Substitutions in a nanobody against a Maricaulis STAS/SEC14 domain protein

The target is a STAS/SEC14 domain-containing protein from Maricaulis, and the sequence here may be just one domain of it. The site spans two helices, a strand and nearby loops, offering both exposed hydrophobic side chains and charged ones.

Target sequence: MPVILEAGSPASLLLVRFSGTLAPDGAAEDLARISEESAGYSALLADWREAEIALSTIEFMSLTDDWFRMPAARLKAAHIFHAERHKDQAMLFQTKGFLVGGQFRVFSEYGEARSWLDAWTGPRA

Starting nanobody (VHH): DVQLVESGGGLVQPGGSLRLSCAYSGSIDRVAAVDWYRQAPGKERELVAGIEAGGDDYADSTNYADSVKGRFTISRDSAKNTVYLQMNSLKPEDTAVYYCNAIILQNLPVYNYWGQGTQVTVSS

The two are predicted to dock like this:
């Protein structure tokens, strides 16, 4: 699955953009690679809107559980899902993360996600 | 189900104050977070302030956009199921529709709710 990783502004922000198909046979490896790259960053913005999520509900829930066990899930994170195509996945992702106390939010629009992330990732004591 | 209702908007002169309310009602186990966003004409919706409910033994956490720090205060009254945004020293740049957004637990799953918005206009 094509996953684009780049440093944002500020450079402590990791930008992740998903495209192509997220399938059962590669999804966990894609997330593990993101988690490995996240070392040295303090925040993550993940844009899922162009992804085709080809996972069953059970498969997606399992992938989400795996994600929230990874080191990257400890970062402050904004996740952007397509409002219509990913409605169920966004809800399941939010539910799983909330239950384990993740530091994240789920959005359907970039501007909302970015403004939230900037406000919560700044130096606050 | 769950309803969010904003109120308290209106017309005010520069330097004035307003207090917005976000009242939530319905089948609610817990409110995890309430954020205020605003959208001016032709602009993207942007965060203004947020409050995250503390767990057992923890106080609520608040955060603010840089443009409103020191002027706006978010607070929560759990007994009234209401979150407030106190807006002082208002500027024309604060003119926007203000929306509340709540992350609410209803026995699972966790849902994200938006209110209809309330207009704030700061003009001479």

Every structure and binding outcome below is a prediction, with no experimental measurement behind it. Residues are numbered sequentially along each chain, not by an antibody scheme.

In the starting model, the binder's A32 in CDR1 and L108, P109 and V110 in CDR3 cover the target helix carrying M91, Q94, T95, F98 and L99. Binder D35 and E52 form salt bridges with target R105 on the strand. The framework also takes part: binder R45 pairs with target E112, and binder L47 rests on target S115 and W116. Each trial alters the working design, meaning the best one so far.

1. D35→S in CDR1 is predicted to be severely damaging. The aspartate forms a salt bridge with target R105, which the shorter, neutral serine cannot replace. The variant has no reliable modelled pose, so its contacts are unknown, but the missing charge pair is a likely cause. The working design keeps D35.

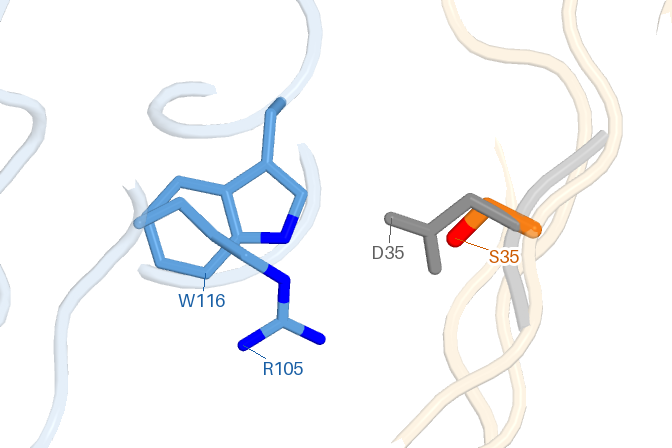
D35→S is laid onto the earlier design's pose, with the old side chain in gray, the new one in orange and target R105 and W116 in blue. These views use one predicted model apiece and draw its polar contacts as dashes; a bond that most other predictions lack is treated as absent in the text.

2. With E52→M in CDR2, predicted affinity decreases sharply. The glutamate lies against target R105 and W120 and makes a salt bridge with the arginine. Methionine offers similar reach without the charge, and the complex can no longer be placed with confidence. This suggests that R105 needs both of its acidic partners, and E52 stays.

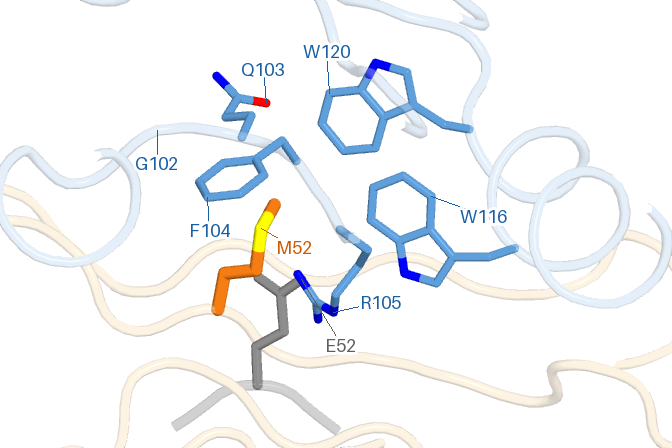
E52→M is shown with nearby target residues, including Q103, R105, W116 and W120.

3. G55→R in CDR2 is predicted to be tolerated, with no real gain. The glycine has no consistent contact, whereas arginine hydrogen bonds to the backbone of target F98 and L99. The cost of desolvating and ordering a long side chain may offset those bonds. The substitution is not carried forward.

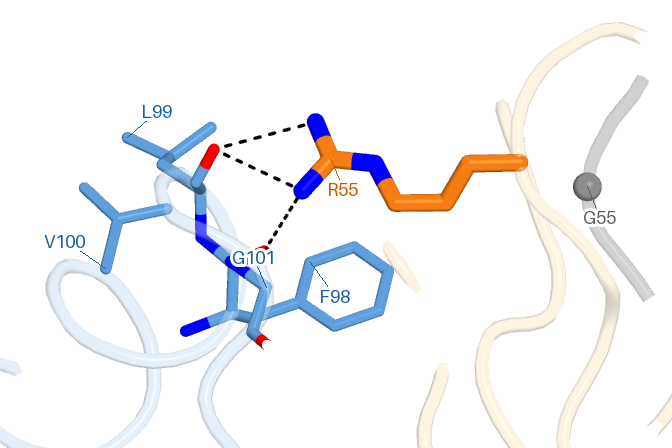
G55→R appears beside target F98, L99, V100 and G101.

4. The V110→A variant, altered in CDR3, is expected to be a stronger binder. Alanine keeps the backbone hydrogen bonds to target Q94 and T95, but packs only against T95, where valine also meets Q94 and F98. The pose shifts: binder A33 reaches target F98, and binder T62 and N63 hydrogen bond to target G122 and T121, respectively, while some packing on target W120 and R105 is lost. A smaller side chain plausibly lets the nanobody settle into a better overall fit. This becomes the working design.

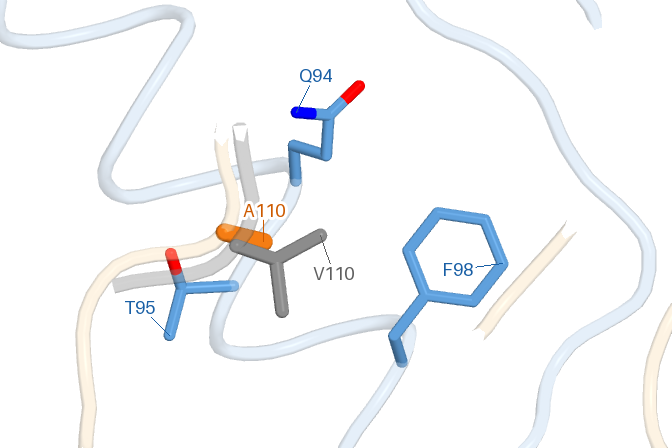
V110→A is shown against target Q94, T95 and F98.

5. Predicted affinity increases with A32→F in CDR1. Alanine touches only target F98, while phenylalanine spans both F98 and L99, and its broad ring probably buries more of this hydrophobic patch. Elsewhere, binder A59 and Y64 gain contacts with target R124 and G122, and binder A110 stops packing against target T95. F32 joins A110 in the working design.

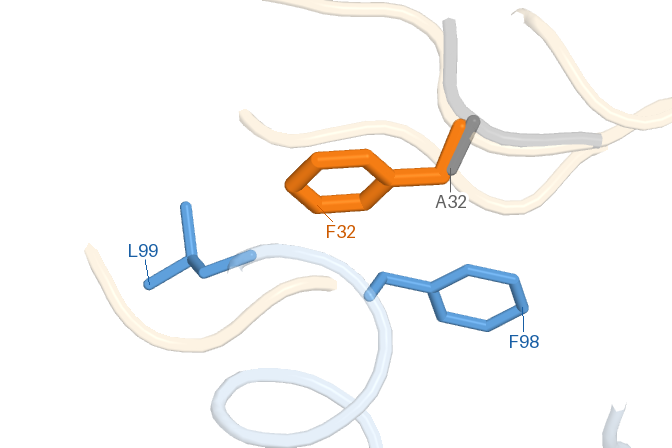
A32→F is shown with target F98 and L99.

6. F32→D is predicted to be highly damaging. The ring's contacts with target F98 and L99 disappear, and aspartate finds no lasting partner. A carboxylate is costly to bury beside nonpolar side chains, which likely explains the size of the drop. Binder L105 picks up target F98, but binder T62 loses its hydrogen bonds to the target's C-terminal tail. F32 is retained.

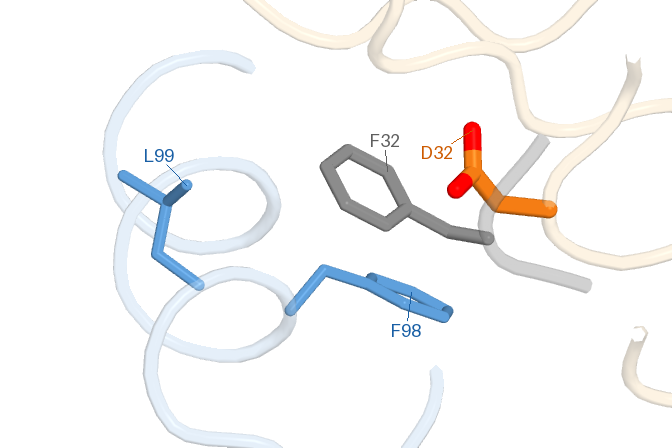
F32→D is drawn next to target F98 and L99.

7. F32→I gives what is expected to be a weaker binder. Isoleucine still meets target F98 but misses L99, and binder A33 also loses touch with F98. Hydrophobicity alone seems insufficient, since the branched side chain covers less of the patch than the ring does. The working design is unchanged.

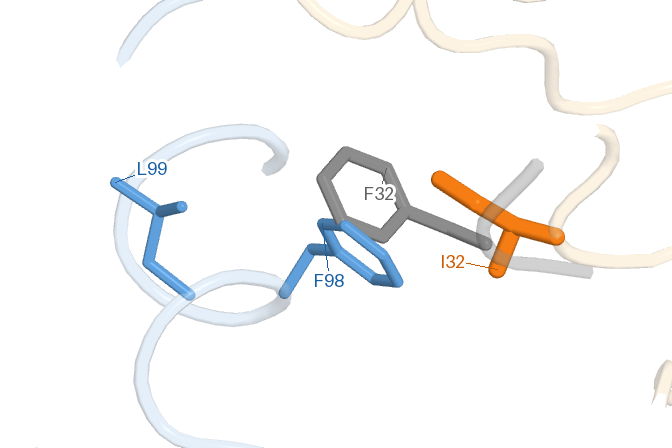
F32→I appears alongside target F98 and L99.

8. With F32→R, predicted affinity decreases. Arginine also contacts target F98 without L99, and the hydrogen bond from binder N63 to target T121 is lost. A long, flexible, charged side chain is apparently a poor stand-in for a nonpolar ring here, so phenylalanine stays.

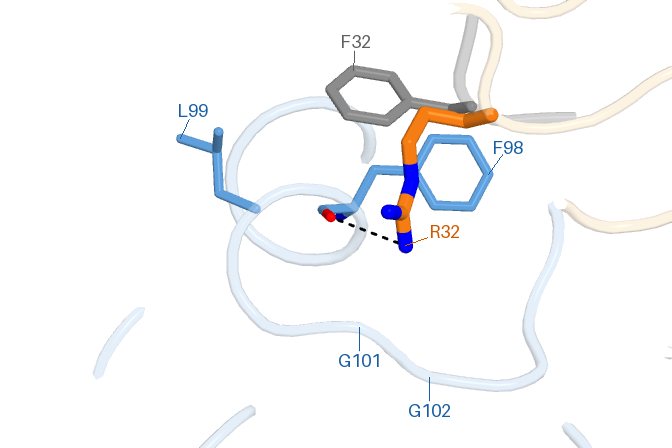
F32→R is shown with target F98, L99, G101 and G102.

9. F32→N is predicted to be damaging. The small polar amide keeps contact with target F98 only, and binder E52 no longer packs against target R105. Every replacement tried for F32 gives up target L99, which supports the idea that covering both hydrophobic residues matters. F32 remains.

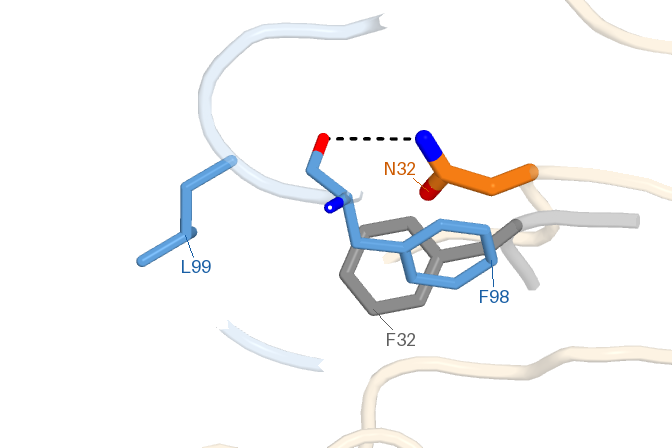
F32→N is drawn with target F98 and L99.

10. R30→K in CDR1 leaves predicted affinity about the same. Arginine only grazes target L99, and lysine has no persistent contact, so there is probably little to lose. Along the target's tail, binder Y58 gains a contact with A125 while contacts with G122, P123 and R124 drop away. The working design keeps R30.

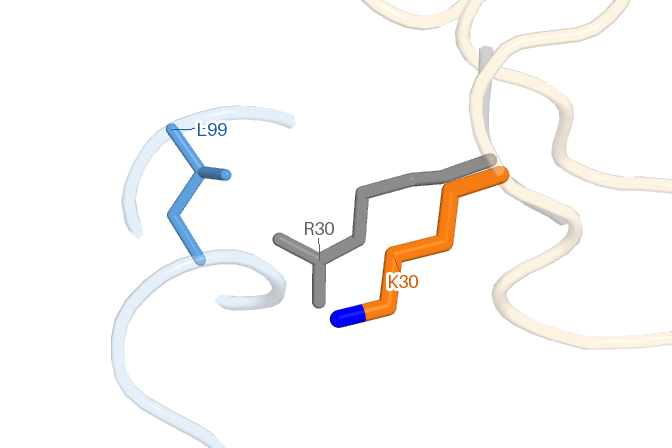
R30→K is shown near target L99.

11. D35→S, now in the design carrying F32 and A110, is expected to give a far weaker binder. The salt bridge to target R105 is removed, and once again no dependable pose emerges. The gains at the helix do not appear to make this charge pair dispensable. D35 stays.

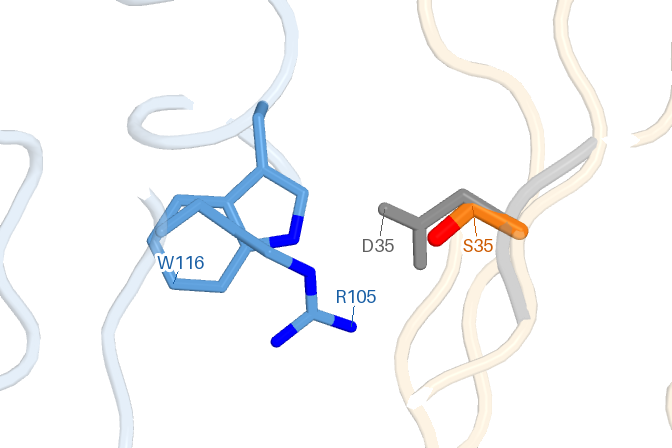
D35→S is superimposed on the earlier design's pose, with target R105 and W116 drawn.

12. Predicted affinity decreases steeply with A110→F. The backbone hydrogen bonds to target Q94 and T95 survive, and the ring adds packing against T95 and F98. However, the pose shifts, separating binder F32 from target L99, binder A33 from target F98 and binder A59 from target R124. Together with the valine result, this suggests that bulk at 110 buys local contact at the expense of the wider fit. A110 is kept.

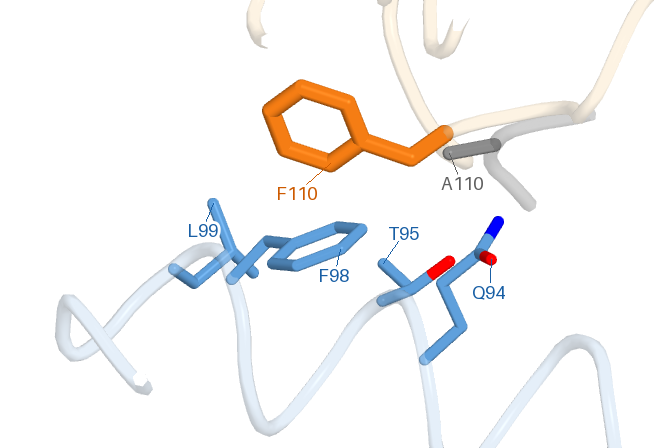
A110→F is shown with target Q94, T95, F98 and L99.

13. R30→I is predicted to be tolerated, without benefit. The arginine's marginal contact with target L99 goes, and isoleucine makes no stable contact of its own. Since lysine is also accommodated, neither charge nor shape seems important at this peripheral position. The substitution is not adopted.

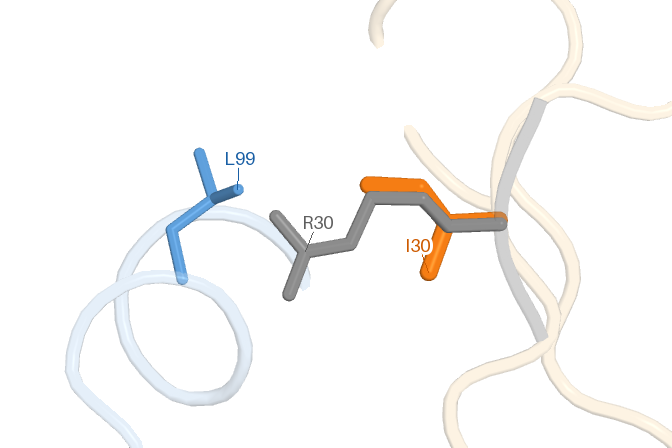
R30→I appears with target L99.

14. I103→L in CDR3 is predicted to be very damaging. Both isomers sit against target Q94 and F98, but with leucine, binder A110 loses its backbone hydrogen bond to Q94, while binder Y37 and E52 gain contacts with target E112 and F98. Moving the side chain's branch point may disturb how CDR3 sits, though the contacts do not fully explain so large a drop. I103 stays.

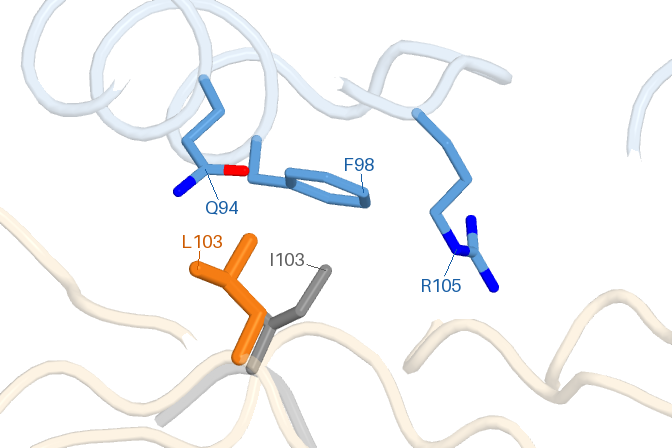
I103→L is shown among target Q94, F98 and R105.

15. The Y111→W variant in CDR3 is expected to be a weaker binder. Tryptophan keeps the tyrosine's contact with target M91 and adds K87. Meanwhile, binder A33, A59 and T62 lose contacts with target F98, R124 and G122, respectively, so the larger ring may compromise the fit elsewhere. The working design retains Y111.

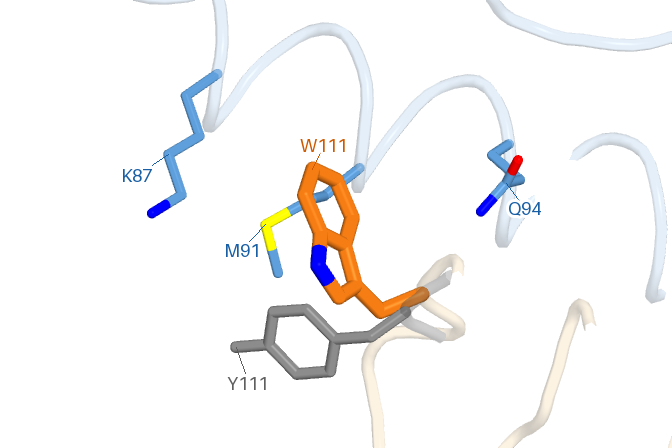
Y111→W is drawn beside target K87, M91 and Q94.

16. P109→L in CDR3 is predicted to be advantageous. Both residues lie against target M91, but with leucine, neighbouring A110 also packs against target Q94 and T95, and binder S61 hydrogen bonds to target R124. Releasing proline's backbone constraint while keeping a hydrophobic side chain may let the loop sit more snugly. L109 enters the working design.

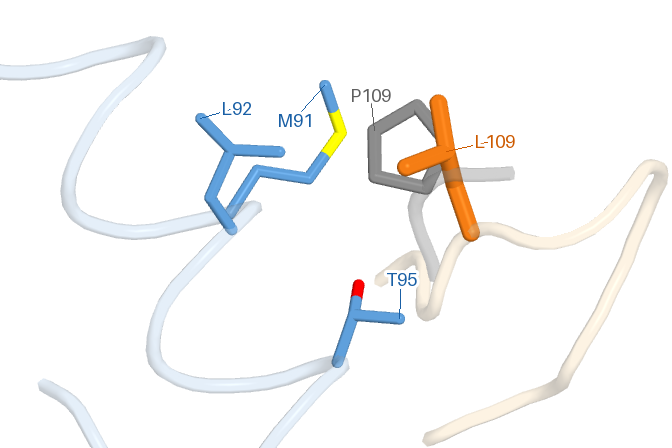
P109→L is shown with target M91, L92 and T95.

17. With N107→S in CDR3, predicted affinity is essentially unchanged. Neither residue engages the target consistently, so exchanging one small polar side chain for another probably matters little. N107 is kept.

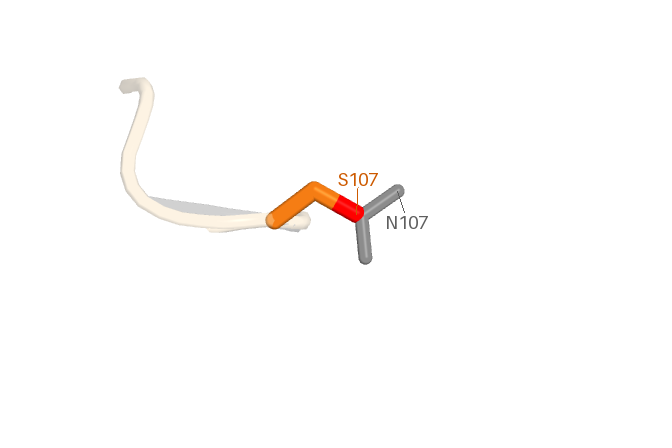
N107→S is shown with no target residue close enough to be drawn.

The best design overall carries A32→F + P109→L + V110→A. It is expected to be a much stronger binder than the starting nanobody, and its interface is modelled with confidence.

Final sequence: DVQLVESGGGLVQPGGSLRLSCAYSGSIDRVFAVDWYRQAPGKERELVAGIEAGGDDYADSTNYADSVKGRFTISRDSAKNTVYLQMNSLKPEDTAVYYCNAIILQNLLAYNYWGQGTQVTVSS

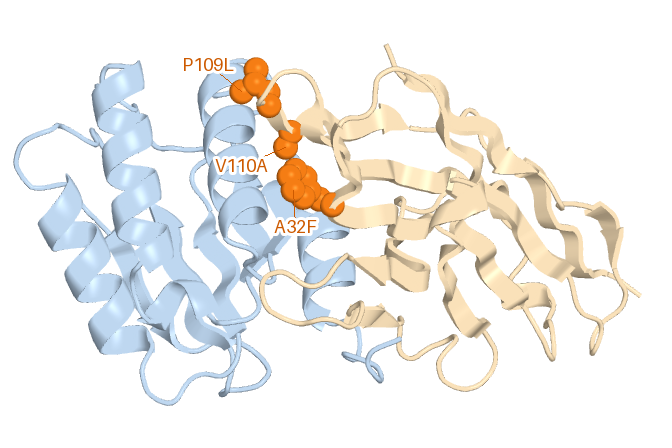
The whole final complex has the target in pale blue, the binder in pale orange and the side chains that differ from the start as orange spheres.

For this target, the predictions favor acidic side chains at binder positions 35 and 52, both paired with target R105. Against the helix, they favor phenylalanine at 32 to cover target F98 and L99, isoleucine at 103, and leucine at 109 with tyrosine at 111 beside target M91. Binder position 110 does best as a small alanine, with backbone hydrogen bonds to target Q94 and T95. The modelled framework adds contacts with target E112, S115, W116 and the tail from W120 to A125, although no substitution tests those framework positions directly.

The predictions argue against removing either acid, replacing the ring at 32 (especially with aspartate), enlarging 110 or 111, or treating leucine as equivalent to isoleucine at 103. Binder positions 30, 55 and 107 accept the substitutions tried but offer no predicted gain.